The target is methionine--tRNA ligase from Nocardia.

Target sequence: MIEIDDFTKIDIRVGTVVECTEIAGSHSILRLTVDFGDGVSRTVLSGLKKLYSPADLLGYSFAFIVNLRPRVMMGQESQGMMLTIESDPPALLPVSPEIAPGSRLL

Starting binder sequence: SVEALEAALEEVMAHYRQLVKQFQEANRKLQKSSSREERRRLRQRLRELAKERDSARMKARMLERAIEEEKARQAQ

A model of the two together, with the target as the first chain:
């Protein structure tokens, strides 16, 4: 059980994927460059490679947690986390293209 | 051939990256616009770009599948 104040500590924003590349030597991780509409891009590493290609992600918008402590994976820094549906197979949760990048989720 | 298919895929992905730039520009303009009519036109453009993006995605996935099939055939 958490309080509403605990939830409001999490910063969740709409971001648009503007670059998507594979990481050499990784079987599971895609490197995303995500635009949040403020002129600042962030790098997000996500374990989507087995199920999804860059064509499934480029130009699409998703929800991201943007205030996680950065972590290093495969020698690269990840500056956020994409929210996905934990199902079998895992599912993407796209946001309508008309929603402005940087919009906050409540 | 695999080389021809890979060239076709890169062409689609280059188009895809141009669409991404157009999305970014339209969103930037929408965020700055105070005109009701301009905002309506920008939202319409975003929907049109989304249709082109979805079509390009289908083509890219078809080419990716064709490349994998041809590589498998060449490995026999």
């Amino acid at each position: 059980m958490i309080e509403i104040d605990d939830f409001t500590k999490i910063d969740i924003r709409v971001g648009t994927v503007v670059e998507c590349t594979e990481i050499a030597g990784s079987h599971s991780i895609l490197r995303l460059t995500v635009d949040f509409g403020d002129g600042v891009s962030r790098t997000v590493l996500s374990g989507l490679k087995k199920l999804y290609s860059p064509a499934d992600l480029l130009g699409y918008s998703f929800a991201f947690i943007v205030n996680l402590r950065p972590r290093v994976m495969m020698g690269q820094e990840s500056q956020g986390m994409m929210l996905t549906i934990e199902s079998d197979p895992p599912a993407l949760l796209p946001v309508s293209p008309e929603i402005a990048p940087g919009s906050r989720l409540l | 051939s695999v080389e021809a298919l890979e060239a076709a895929l890169e062409e689609v992905m280059a188009h895809y990256r141009q669409l991404v730039k157009q999305f970014q520009e339209a969103n930037r303009k929408l965020q700055k616009s105070s005109s009701r009519e301009e905002r309506r036109r920008l939202r319409q453009r975003l929907r049109e770009l989304a249709k082109e993006r979805d079509s390009a995605r289908m083509k890219a996935r078809m080419l990716e599948r064709a490349i994998e099939e041809e590589k498998a055939r060449q490995a026999q």

All structures and binding outcomes here are computed predictions, with no affinity measurements behind them.

Problem: What happens when A4E puts a negative charge near the beginning of the binder's first helix?

Solution: The substitution is predicted to be neutral. Neither Ala4 nor Glu4 makes lasting contact with the target, so the charge probably has little to act on. The starting design remains the running best.

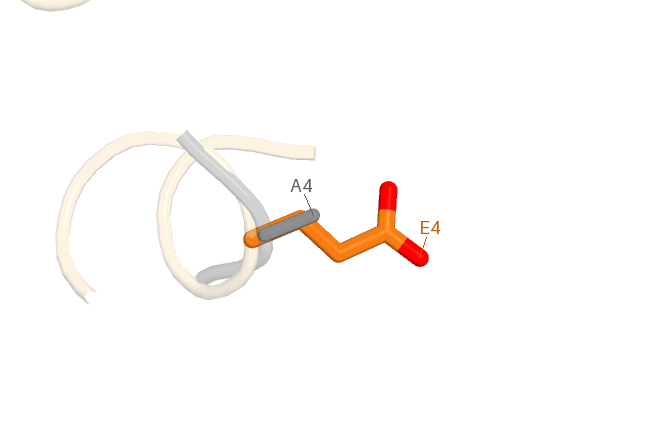
A4E, with no target residue near enough to draw; in the close-ups, the old side chain is gray, the new one orange and target residues blue. Dashes in these pictures mark polar contacts in a single prediction; the description keeps to bonds found in a majority of the models.

Problem: How does the binder fare with F23M, which exchanges an aromatic ring in the first helix for a flexible chain?

Solution: This change is predicted to be deleterious and is dropped. Phe23 only grazes target Gly59 and Pro97, yet with methionine the binder cannot be placed reliably. The ring may help maintain the shape of the binding face in a way a floppier side chain cannot.

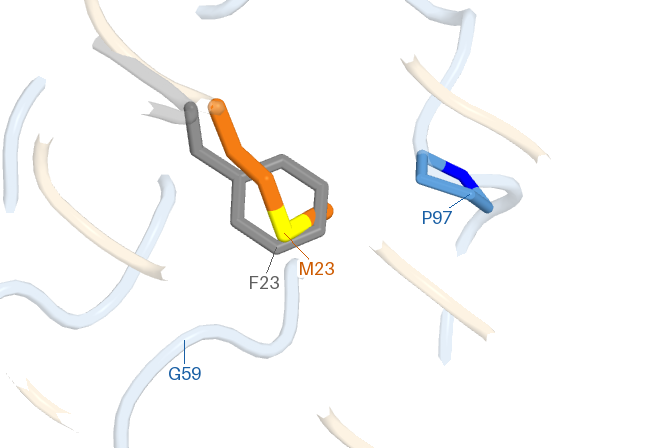
F23M with target Gly59 and Pro97.

Problem: R43L replaces a positive side chain in the second helix with a hydrophobic one. What follows?

Solution: The prediction is strongly deleterious, so Arg43 stays. It lightly touches target Glu98, whereas the leucine design has no dependable binding arrangement. Opposite charges can attract without close contact, and losing that attraction may contribute.

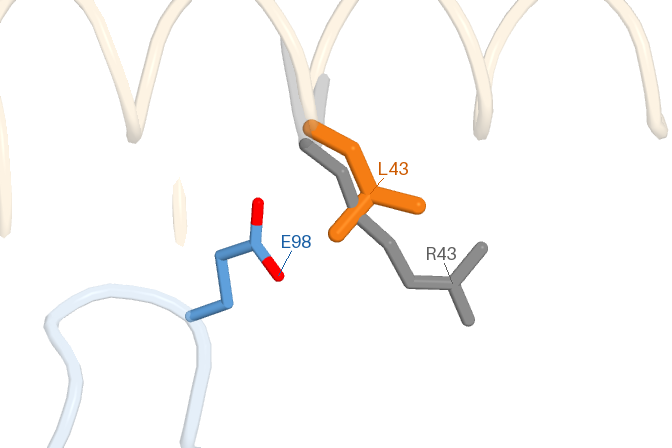
R43L, overlaid on the earlier design's pose, with target Glu98.

Problem: What does F23R, a long, charged side chain in the first helix, do to the design?

Solution: It is predicted to be strongly deleterious and is discarded. The light contact of Phe23 with target Gly59 and Pro97 gives way to an uncertain placement of the whole binder. Arginine is flexible like methionine, and its charge may be a further burden beside residues that cannot balance it.

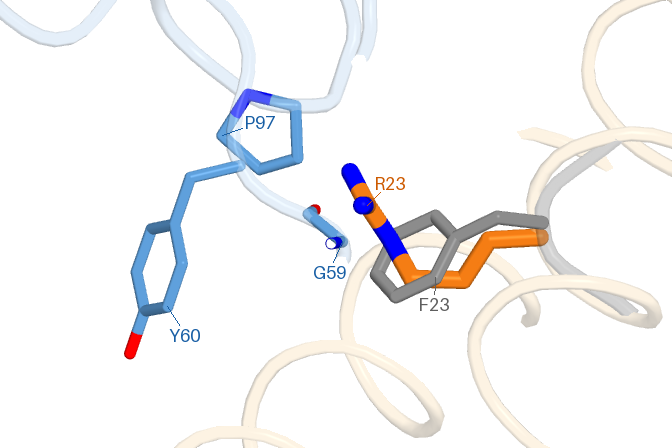
F23R, overlaid on the earlier design's pose, with target Gly59, Tyr60 and Pro97.

Problem: A56G removes a methyl group from the binder's second helix. What is the effect?

Solution: The substitution is predicted to be strongly beneficial, and this design becomes the running best. Neither Ala56 nor Gly56 of the binder touches the target consistently, so contacts do not explain the gain. Glycine usually destabilizes helices, though here it might let the binder's helices settle together differently.

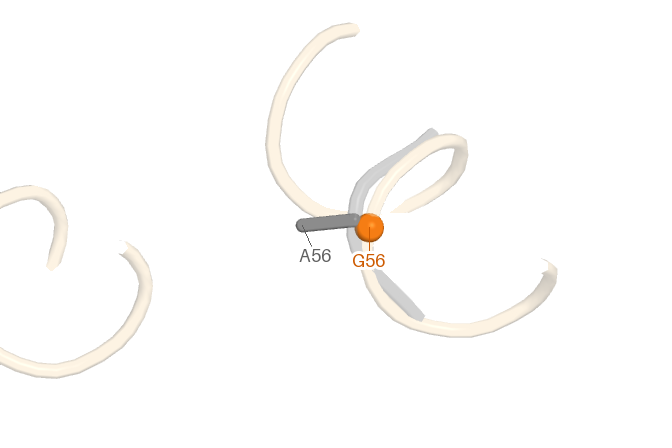
A56G, with no target residue close enough to show.

Problem: With Gly56 now in the binder, what comes of V20Q in the first helix?

Solution: A strongly deleterious effect is predicted, and Val20 is retained. Valine nestles against target Val18 and Leu58, while the glutamine design finds no convincing fit. A longer, polar side chain probably suits this hydrophobic patch poorly, since its amide needs hydrogen-bond partners.

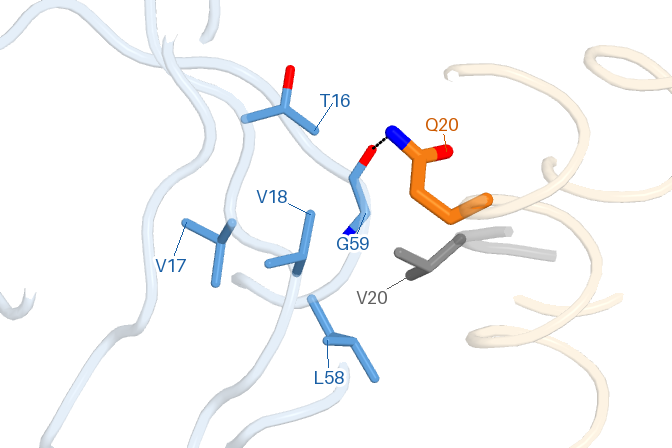
V20Q with target Thr16, Val17, Val18, Leu58 and Gly59.

Problem: How does R53K, an exchange of positive residues in the second helix, turn out?

Solution: It is predicted to be strongly deleterious and is not kept. Binder Arg53 hydrogen-bonds to the backbone of target Gly59 and lies against Gly59 and Tyr60. With lysine, the binder's position becomes uncertain. Charge alone is evidently insufficient, and the reach and flat shape of arginine's guanidinium group probably matter.

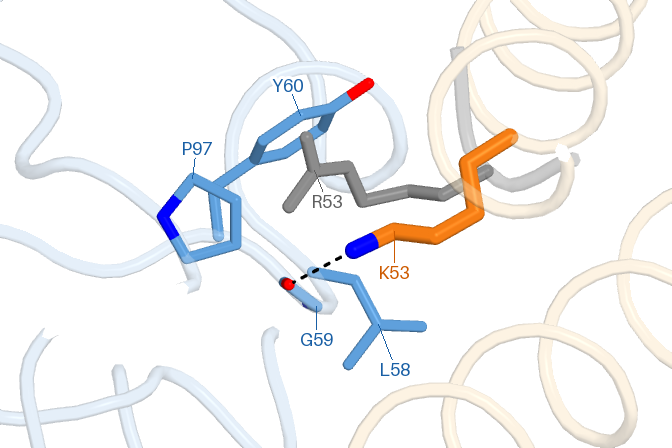
R53K with target Leu58, Gly59, Tyr60 and Pro97.

Problem: D54V turns an acidic residue of the second helix into a branched hydrophobic one. How does the design respond?

Solution: The predicted effect is strongly deleterious, leaving the running best unchanged. Binder Asp54 hydrogen-bonds to target Tyr60, and no reliable complex emerges with valine. Its side chain cannot accept a hydrogen bond and is also a modest helix former, either of which could contribute.

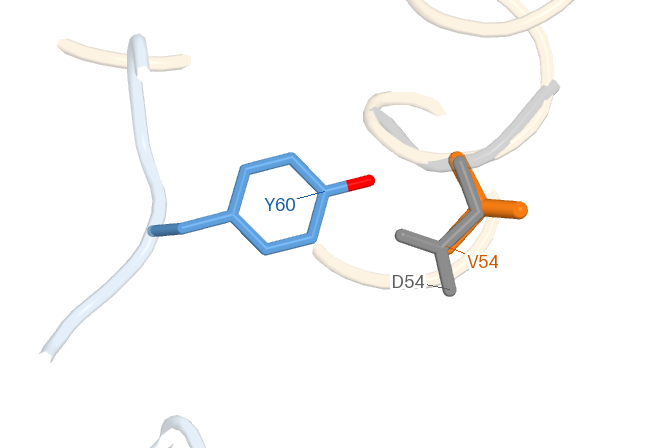
D54V, overlaid on the earlier design's pose, with target Tyr60.

Problem: What results when L46Y introduces an aromatic ring into the second helix?

Solution: This design is set aside because the change is predicted to be strongly deleterious. Leu46 just brushes target Pro97 and Glu98, and Tyr46 rests more fully against both. However, binder Ala50 loses its contact with Pro97. The larger ring may prop the helix away from this loop, so more contact at one position need not improve the overall fit.

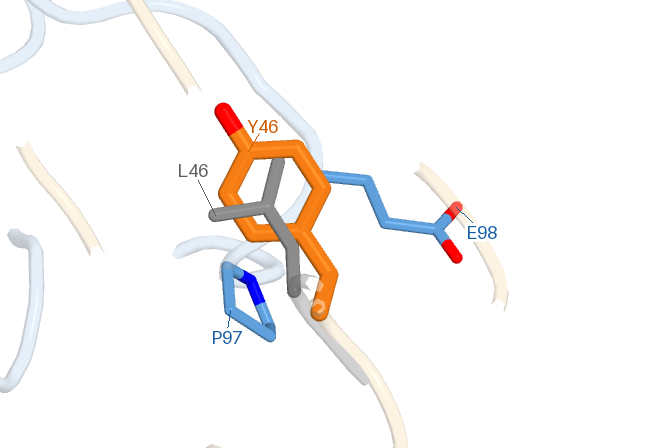
L46Y with target Pro97 and Glu98.

Problem: What is the outcome of R57K, which swaps arginine for lysine further along the second helix?

Solution: The swap is predicted to be neutral, and Arg57 stays in the running best. Lysine preserves the salt bridge to target Asp56 and the packing against Asp56 and Tyr60, giving up only the contact with Ala55. Unlike binder position 53, this site seems content with either long, positive side chain.

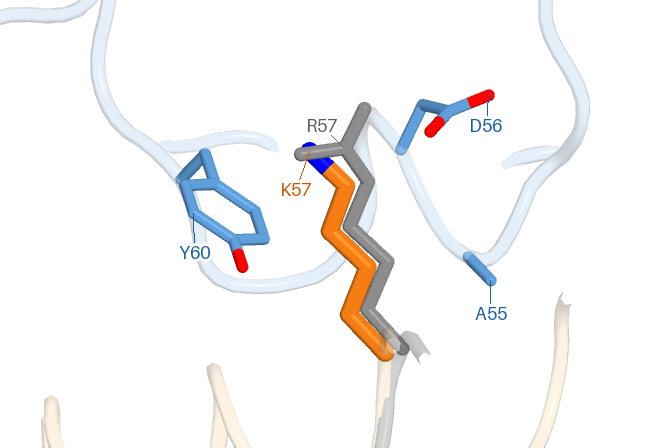
R57K with target Ala55, Asp56 and Tyr60.

Problem: A50L enlarges a small hydrophobic residue in the second helix. Where does that leave the design?

Solution: The enlargement is predicted to be strongly deleterious and is rejected. Both alanine and leucine sit against target Pro97. Elsewhere, binder Tyr16 gains a hydrogen bond to the backbone of target Leu58, while binder Asn27 loses contact with target Pro101. This suggests that the extra bulk shifts the binder in a tight spot.

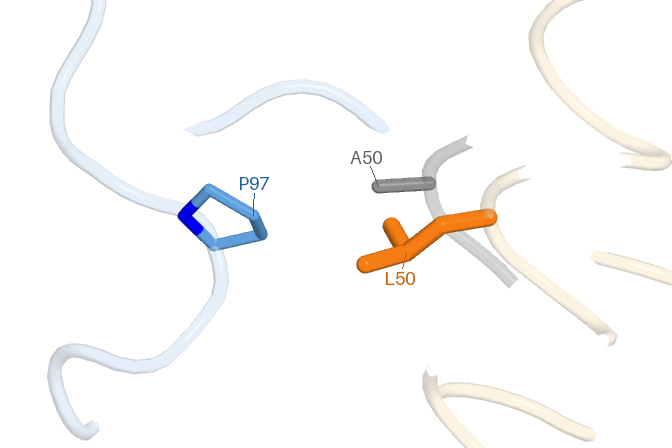
A50L with target Pro97.

Problem: How does N27H, which replaces an amide with an imidazole ring in the first helix, compare with the running best?

Solution: It is predicted to be beneficial and gives the new running best. Like Asn27, His27 leans on target Pro101, but it also hydrogen-bonds to the backbone of Pro97. A ring that can both pack and hydrogen-bond plausibly suits this proline-rich loop. Binder Arg57 loses contact with target Ala55, apparently at little cost.

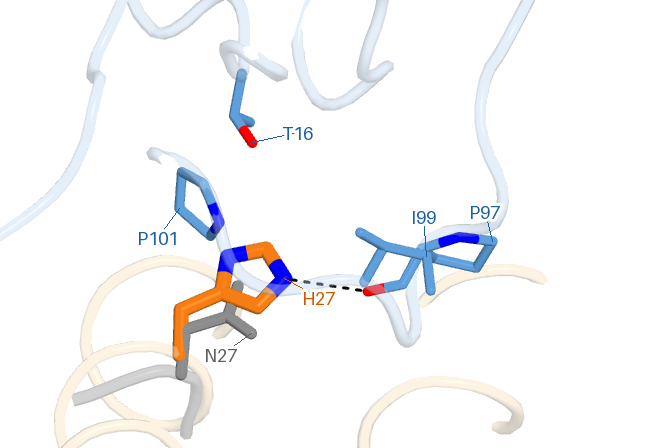
N27H with target Thr16, Pro97, Ile99 and Pro101.

Problem: The binder now carries A56G+N27H. What does R61N in the second helix do?

Solution: The prediction is strongly deleterious, so Arg61 remains. Arginine hydrogen-bonds to target Ser53, and both packs against and forms a salt bridge with target Asp56. The shorter, uncharged asparagine only skims these residues. Binder Arg57 regains contact with target Ala55, but that seems unable to offset the lost reach and charge.

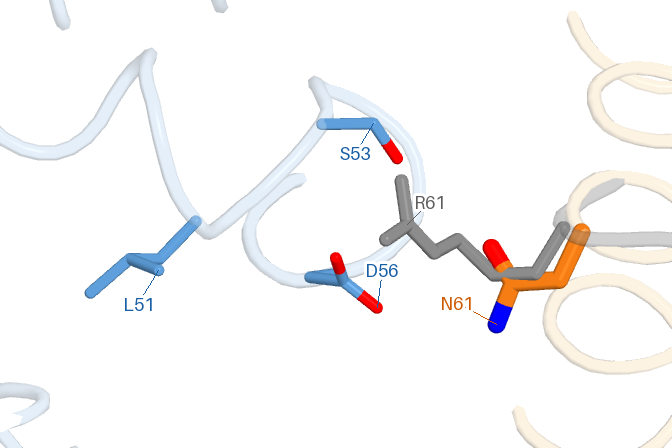
R61N with target Leu51, Ser53 and Asp56.

Problem: What about R61K at the same binder position?

Solution: Lysine is predicted to be neutral here, and the running best stands. It reproduces arginine's hydrogen bond to target Ser53, along with the packing and salt bridge at Asp56. Taken with the asparagine design, this points to a need for length and positive charge, which either lysine or arginine supplies.

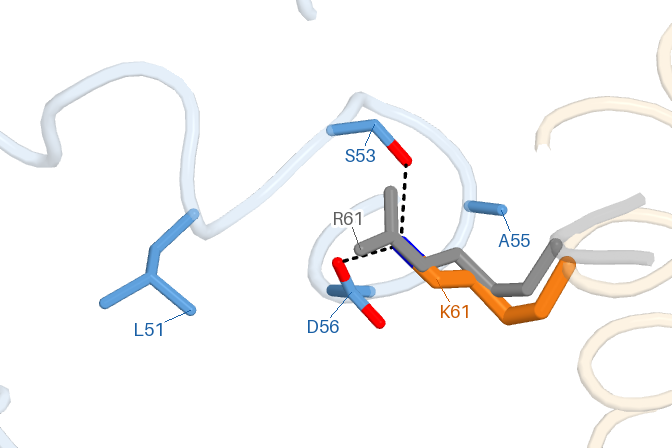
R61K with target Leu51, Ser53, Ala55 and Asp56.

Problem: F23I places a branched aliphatic side chain in the first helix. What is the result?

Solution: The effect is predicted to be neutral, and Phe23 is kept. Ile23 still grazes target Gly59 but no longer Pro97. Binder Tyr16 gains a hydrogen bond to the target's Leu58 backbone, and binder His27 and Arg57 pick up contacts with target Thr16 and Ala55, respectively. Meanwhile, binder Met13 stops packing on target Ala55, as does Arg61 on Asp56. A bulky, fairly rigid hydrophobic residue may be enough here, although methionine and arginine were tried in an earlier background.

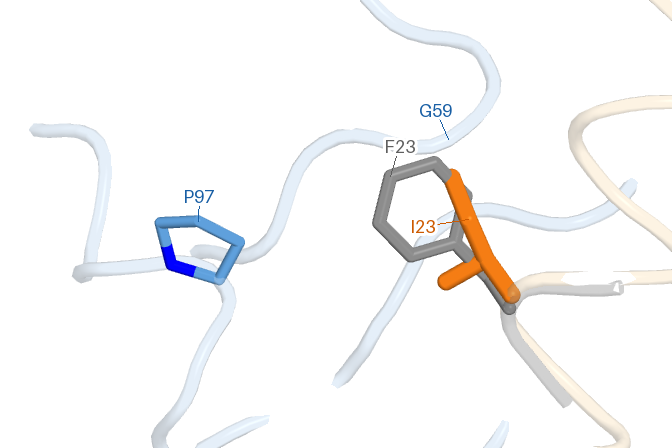
F23I with target Gly59 and Pro97.

Problem: What happens when Y16M trades an aromatic residue in the first helix for a slimmer hydrophobic one?

Solution: The trade is predicted to be beneficial and is carried forward. Tyr16 hydrogen-bonds to the backbone of target Ala55 and packs against Ala55 and Leu58, whereas Met16 only brushes them. Target Glu98 gains packing from binder His27 and loses it from Arg43. These contacts do not readily explain the gain, though a smaller side chain might let the binder seat itself better.

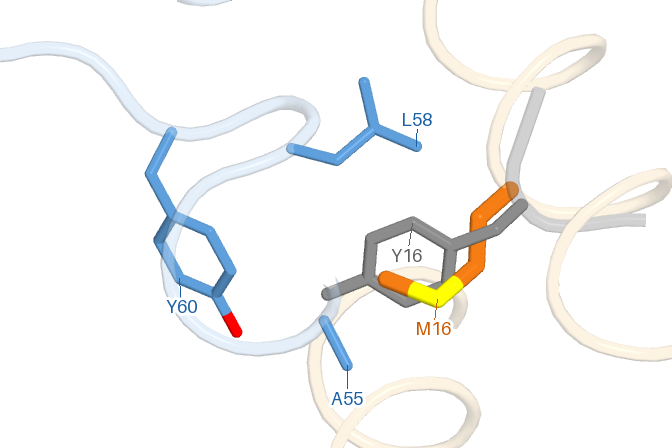
Y16M with target Ala55, Leu58 and Tyr60.

The best design overall carries A56G+N27H+Y16M. It is predicted to bind much better than the starting design, with a confidently modelled interface.

Final binder sequence: SVEALEAALEEVMAHMRQLVKQFQEAHRKLQKSSSREERRRLRQRLRELAKERDSGRMKARMLERAIEEEKARQAQ

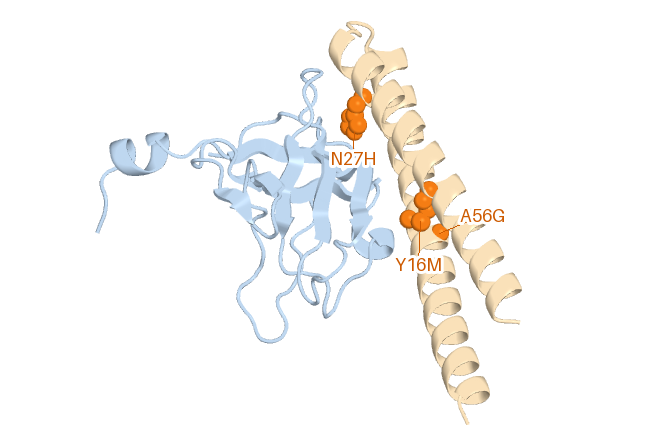
The final complex, with the target in pale blue, the binder in pale orange and the side chains that differ from the start as orange spheres.

For this target, the predictions favor a first helix with hydrophobic Val20 against target Val18 and Leu58, and His27 packing and hydrogen-bonding along the target loop from Pro97 to Pro101. They prefer methionine to tyrosine at binder position 16 and accept phenylalanine or isoleucine at 23. Binder Met13, Gln24 and Gln31 also contact the target, but their alternatives are untested.

On the second helix, they favor Arg53 against target Gly59 and Tyr60, Asp54 hydrogen-bonding to Tyr60, and arginine or lysine at 57 and 61 to pair with target Asp56. Binder Arg43 is best kept near target Glu98, and glycine is preferred at binder position 56 for reasons the contacts leave open. The untested Arg47 and Glu64 add a salt bridge to target Glu98 and a hydrogen bond to target Ser53, respectively.

The predictions discourage extra bulk at binder positions 46 and 50 beside target Pro97, a longer polar residue at 20, and long, flexible residues at 23. They also disfavor lysine at 53, hydrophobic replacements at 43 and 54, and a short, uncharged side chain at 61.